Engineer: The target is a thioredoxin domain-containing protein from Bacillales.

Target sequence: MERVQSESQFEQLIQRDQYTVIKFDTTWCPDCKNLDRFIGDIIQEHPDKEFYAMDAEEFQPLAEANEVRGIPSLLVYKNGEKIAHLHSKFAKTPGQVREYLENLA

Starting binder: SPVLQRQIETVEEIIRLFREAARQNRAPAGEDNPEAQRVFERALRALREAGMAKVYWAIGNIVEENSGKLTAYTVRQLLEFLESELERLRRQ

Predicted starting complex, target first:
């Protein structure tokens, strides 16, 4: 999964006319490590979507501005709009993440 | 160290505010404590300003595990975590 390196890159990615999935995480977060164990297979199941990760500690003001309160969180953007937000409580199992991504409009 | 002392004082103040919110709570069981919501937002700002990212995200996760609700149960979980964190800081 490619990592976002700047706020400018984030702003460019969210403007695209496709689903861009941003995972907010940190390197020390146990739930983030658990998600990393299975998200690779799910990414391969969704070739129509682009997946990126952002460090919530490094980009804390941006994460806060996008209403990220827990980690990990998966936010989906298209055409500059946040269209979906998977909160950390619901990012625990492969089934939860698959259902989330499959139910995007 | 001045940084450690600031971190201790930050956590002490947050604990005091949550304890007061818990003491004043008149909401039915399972409902939000309105004062705790205000305290939580203040706590996030104070932890961010103190550079305490791990504590910031930990209390965020506790609240998200409770569906974003600051019930009496959520406040007890927050206090338990923060009191444990304060002990850890004081031993440094």
């Amino acid at each position: 999964m490619e990592r976002v390196q700047s706020e400018s890159q984030f702003e460019q990615l969210i403007q695209r006319d496709q689903y861009t999935v941003i995972k907010f995480d940190t390197t020390w977060c146990p739930d983030c490590k658990n998600l990393d164990r299975f998200i690779g297979d799910i990414i391969q199941e969704h070739p129509d979507k682009e997946f990126y990760a952002m460090d919530a500690e490094e980009f804390q003001p941006l994460a806060e501005a996008n209403e990220v309160r827990g980690i990990p969180s998966l936010l989906v953007y298209k055409n500059g709009e946040k269209i979906a937000h998977l909160h950390s409580k619901f990012a625990k199992t492969p089934g939860q993440v698959r259902e989330y991504l499959e139910n995007l409009a | 160290s001045p940084v450690l002392q600031r971190q201790i004082e930050t956590v002490e103040e947050i604990i005091r505010l949550f304890r007061e919110a818990a003491r004043q709570n008149r909401a039915p069981a399972g409902e939000d404590n309105p004062e705790a919501q205000r305290v939580f937002e203040r706590a996030l700002r104070a932890l961010r300003e103190a550079g305490m990212a791990k504590v910031y995200w930990a209390i965020g996760n506790i609240v998200e595990e409770n569906s974003g609700k600051l019930t009496a149960y959520t406040v007890r979980q927050l206090l338990e975590f923060l009191e444990s964190e304060l002990e850890r800081l004081r031993r440094q």

All structures and binding outcomes here are computed predictions rather than measurements.

Does the binder's Y56T/E65Q variant hold on to the target more tightly?

Analyst: Seemingly not; its predicted grip loosens sharply. Binder Y56 lies against target Q60 and hydrogen-bonds to target E64, while binder E65 forms a salt bridge with target K92. Threonine is shorter and glutamine uncharged, so both interactions may suffer, but the variant cannot be placed reliably.

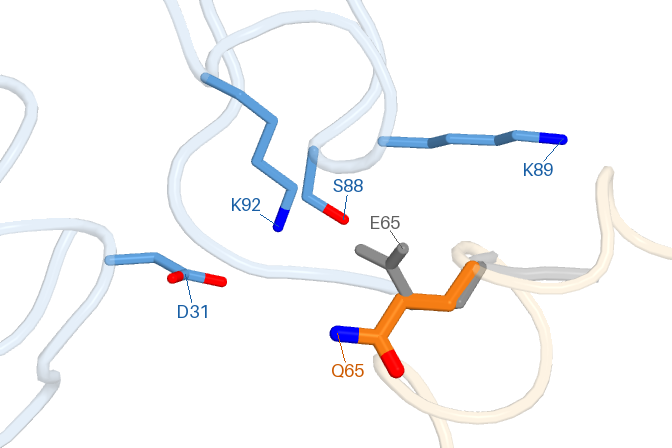
E65Q overlaid on the earlier pose, with the old side chain gray, the new one orange, and target D31, K89 and K92 blue. These views use one predicted model apiece and draw its polar contacts as dashes; the text follows the consensus of the predictions, so the two can differ.

Engineer: Does G60Q/E65Y leave binding unchanged?

Analyst: No, predicted binding drops steeply, and the docking becomes uncertain. Binder G60 grazes target R69 and G70, where glutamine may not fit, and tyrosine removes the charge that pairs with target K92.

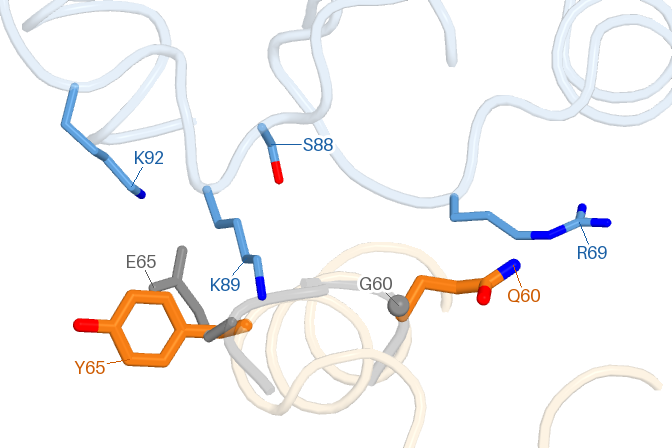
G60Q/E65Y with target R69, S88, K89 and K92.

Engineer: Briefly, how does K54L/Y56N change binding?

Analyst: It severely erodes predicted binding. Binder K54 rests on target W28, and asparagine probably cannot reproduce the tyrosine's contacts with target Q60 and E64. With no dependable structure, either substitution could be responsible.

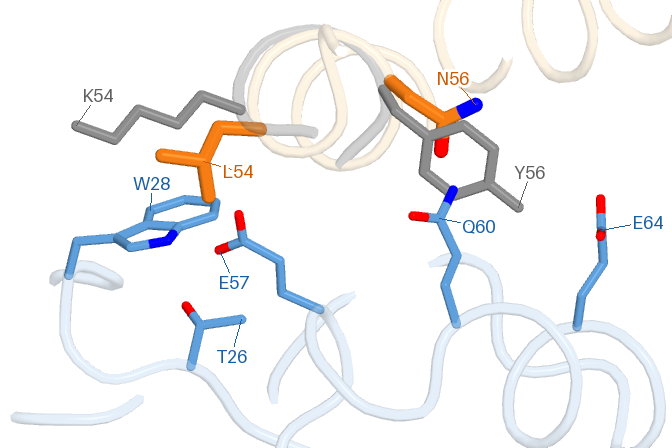
K54L/Y56N overlaid on the earlier pose, with target W28, Q60 and E64.

Engineer: Does R48N/W57V grip more tightly?

Analyst: Seemingly not; its modelled hold is far weaker and its position unclear. Binder R48 forms a salt bridge with target E64, and binder W57 nestles among target W28, A56, A63 and V68 through I71. The smaller replacements probably forfeit both the charge pair and much of that packing.

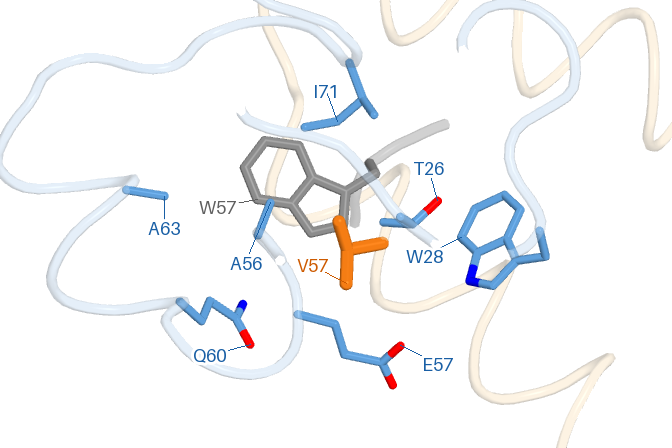
W57V with target W28, A56, A63 and I71.

Engineer: Is binding unchanged by K54R/Y56K?

Analyst: No, it is predicted to fall greatly, with no trustworthy placement. Arginine keeps the charge beside target W28, and lysine could in principle pair with target E64, so the missing aromatic ring may be the problem.

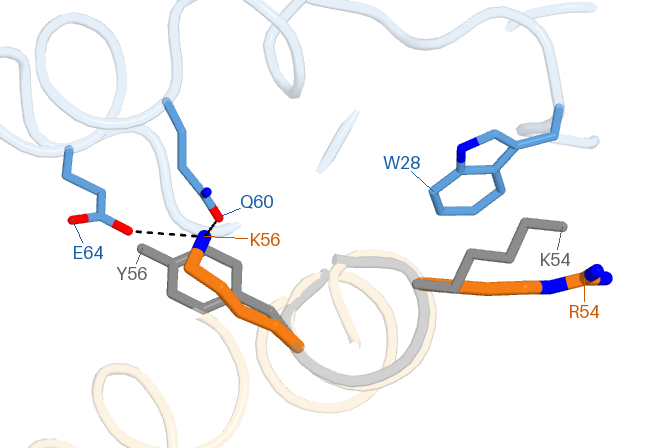
K54R/Y56K with target W28, Q60 and E64.

Engineer: What does K54R/S67D do to binding?

Analyst: It leaves predicted binding about as is. Binder R54 still leans on target W28, and binder D67 turns a hydrogen bond with target K89 into a salt bridge. Tolerance of K54R here points toward Y56K as the previous trial's main liability. The starting binder remains the best design so far.

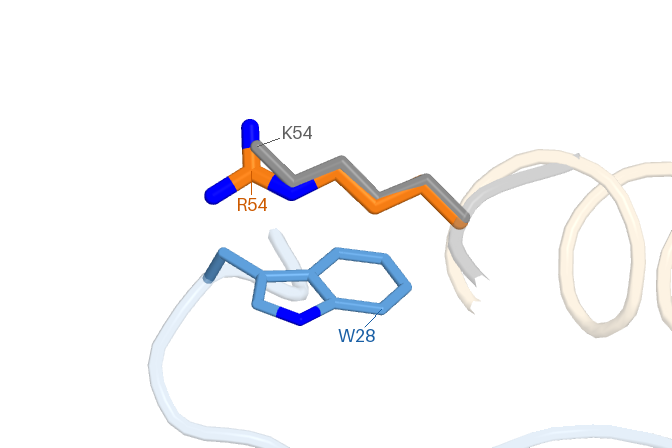
K54R beside target W28.

Engineer: Does F40Y/A58Q hold on more tightly?

Analyst: Seemingly yes; predicted binding improves. Binder Q58 reaches target W28, which alanine does not, while position 40 only brushes target R69 with either ring. Binder W57 gains a hydrogen bond to the backbone of target A56, and binder N61 adds packing against target I71, though some contacts with target R69, G70 and H87 disappear. Covering more of the target's tryptophan may help, but neither substitution is isolated. Both carry forward.

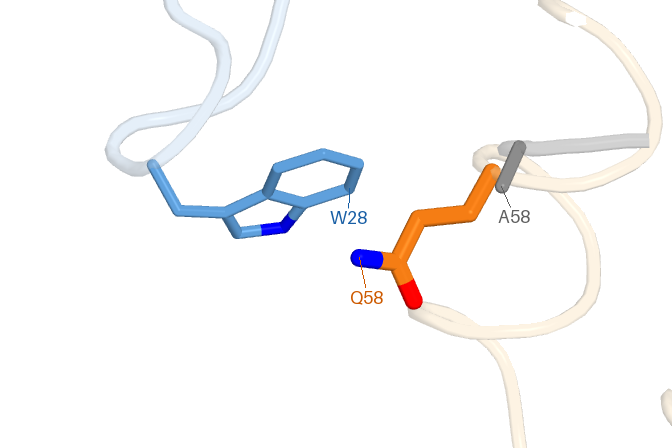
A58Q beside target W28.

Engineer: Does adding E65D/S67W leave binding unchanged?

Analyst: Yes, the prediction is about the same, so neither is kept. Binder D65 preserves the salt bridge to target K92, stays near the like charge of target D31, and adds a backbone hydrogen bond with target K89. Binder W67 lies against that same K89, replacing serine's hydrogen bond.

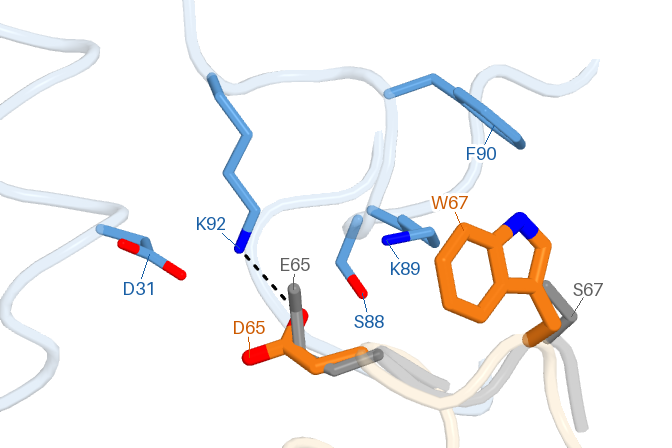
E65D/S67W with target D31, K89 and K92.

Engineer: How does Q58F/E65K affect binding?

Analyst: It greatly weakens computed binding. Binder F58 loses glutamine's contact with target W28, and binder K65 gives up the bridge to target K92, merely skimming target K89. A positive charge probably sits poorly near those lysines.

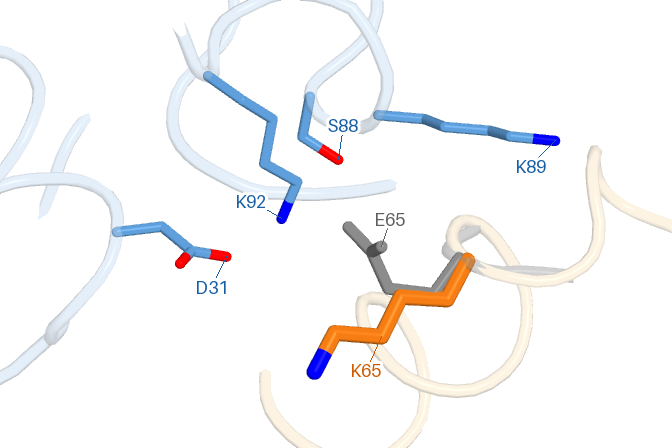
E65K with target D31, K89 and K92.

Engineer: Does K54W/W57Q tighten the hold?

Analyst: Seemingly not; the predicted hold is much looser, with no reliable bound arrangement. Glutamine probably cannot fill the space binder W57 occupies between target W28 and I71, and tryptophan at binder position 54 may crowd target W28.

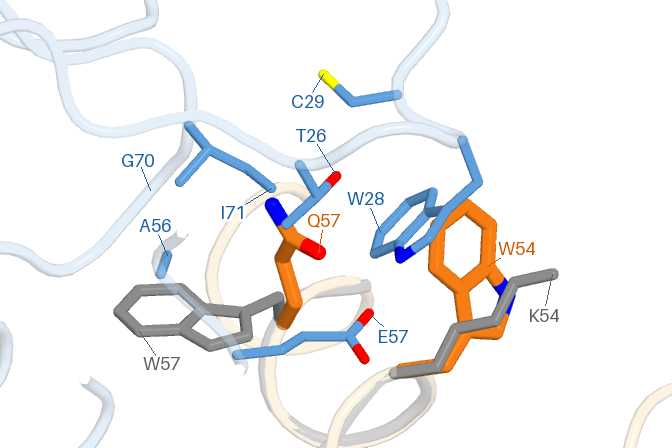
K54W/W57Q overlaid on the earlier pose, with target W28, A56, G70 and I71.

Engineer: Does binding stay the same with N33D/W57Y?

Analyst: No, predicted binding goes up. Binder Y57 keeps most of tryptophan's contacts, including the hydrogen bond to target A56's backbone, and trades target A63 and G70 for E57 and Q60. Binder E41 and L44 pick up contacts with target R69, while binder Y56 largely disengages. Loop position 33 makes no lasting target contact either way, so tyrosine's fit is the likelier, though unproven, explanation. Both substitutions join the best design so far.

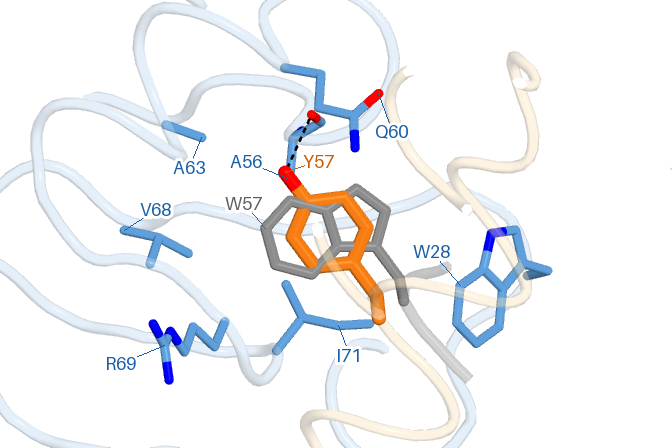
W57Y with target W28, A56, Q60, V68 and I71.

Engineer: How does K54I/Y56I change binding?

Analyst: It erodes predicted binding badly. Binder I54 still touches target W28, but binder I56 lacks even tyrosine's faint contacts. Target R69 switches from binder E41 and L44 to binder V63 and E64. Two beta-branched side chains may disturb the binder's third helix.

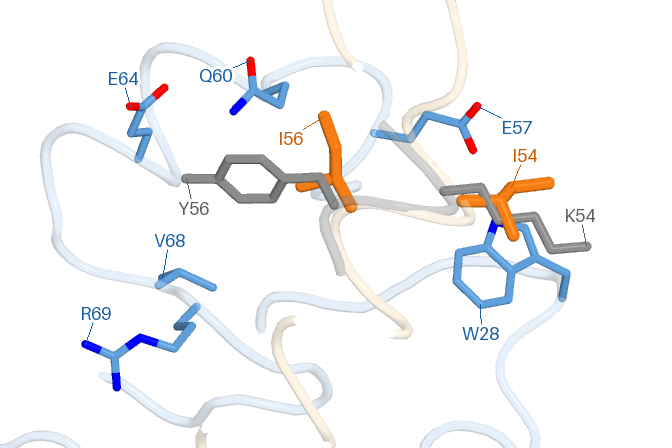
K54I/Y56I with target W28, Q60, E64 and R69.

Engineer: Does K54R/Y56M hold the target more firmly?

Analyst: Seemingly not; its modelled grip is far weaker. Binder R54 keeps target W28 and binder M56 reaches target Q60, but binder Y57 loses that Q60 contact, and binder E41 and L44 again release target R69. Binder Y56 may support the surrounding arrangement despite its slight direct contact.

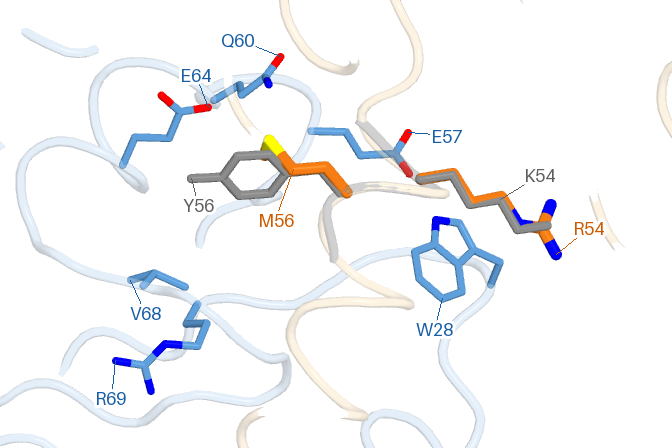
K54R/Y56M with target W28, Q60, E64 and R69.

Engineer: Does P34R/R76Q leave binding unchanged?

Analyst: Yes, essentially unchanged in the prediction. These positions, in the binder's second and fourth helices, have no persistent target contact before or after. Neither substitution is kept.

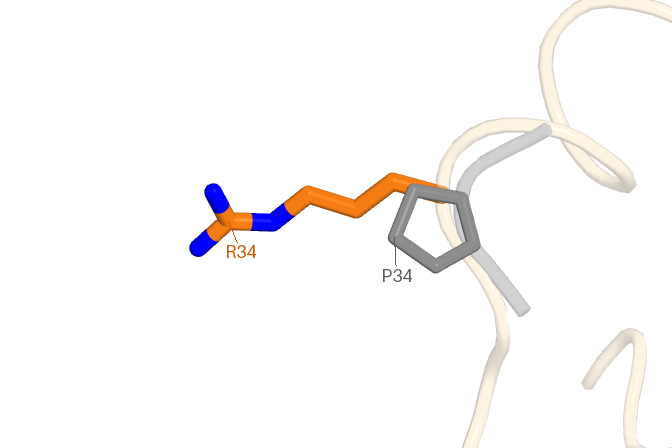
P34R, with no target residue near enough to draw.

Engineer: What effect does E41Y/S67D have?

Analyst: It leaves expected binding roughly as is. Binder Y41 lies against target R69 in place of a salt bridge, while binder D67 swaps a hydrogen bond for a salt bridge with target K89. The changes may be neutral or may cancel, and neither carries forward.

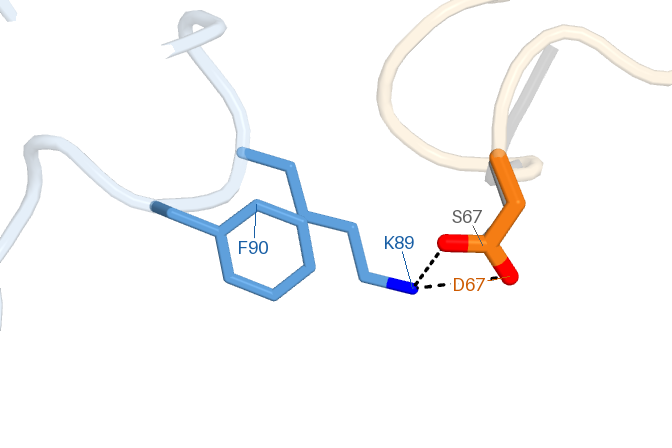
S67D with target K89 and F90.

Engineer: Does K54R/Y57W hold on more tightly?

Analyst: Seemingly not; the predicted grip loosens greatly. Binder R54 stays on target W28, and binder W57 recovers target A63 and G70 at the expense of E57 and Q60. Binder E41 and L44 lose target R69. This supports a preference for tyrosine, although K54R may contribute.

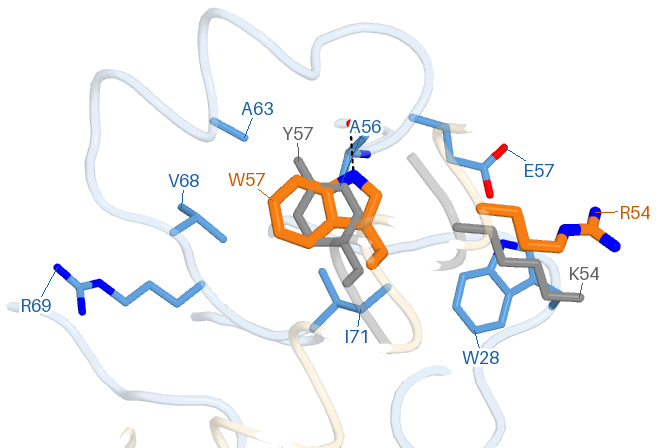
K54R/Y57W with target W28, A56, A63, R69 and I71.

Engineer: Which design is best overall?

Analyst: The one carrying N33D/F40Y/W57Y/A58Q, which has a confidently modelled interface and is predicted to bind far better than the start: SPVLQRQIETVEEIIRLFREAARQNRAPAGEDDPEAQRVYERALRALREAGMAKVYYQIGNIVEENSGKLTAYTVRQLLEFLESELERLRRQ

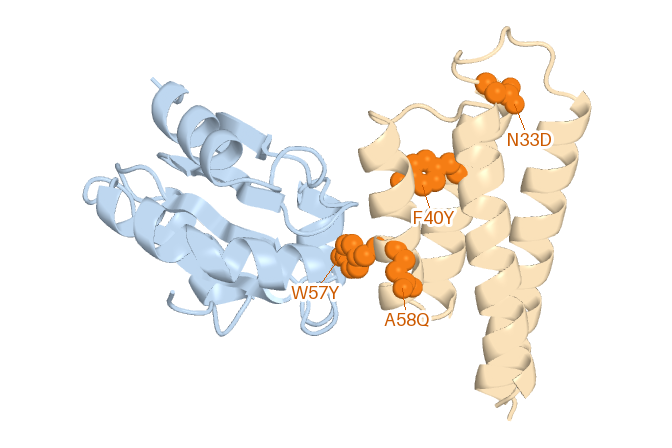
The final complex, with the target pale blue, the binder pale orange, and side chains changed from the start as orange spheres.

Engineer: What does this target want from a binder?

Analyst: The predictions favor an interface led by the binder's third helix, with an aromatic residue at 57, preferably tyrosine, among target W28, A56, V68 and I71. Binder K54 and Q58 lay long polar side chains against target W28. Binder N61 hydrogen-bonds to target I71's backbone, and binder E64 to target G70, H87 and S88, though neither position is varied.

They also favor complementary charges: binder R48 facing target E64, and an acid at binder 65 facing target K92. Binder positions 41 and 67 appear more forgiving, meeting target R69 and K89 through either polar bonds or packing.

The changes to avoid appear to be losing the ring at binder 57, removing the acid at 65, and replacing binder Y56, even where its contacts look minor. Each accompanies large predicted losses, though always alongside a second substitution.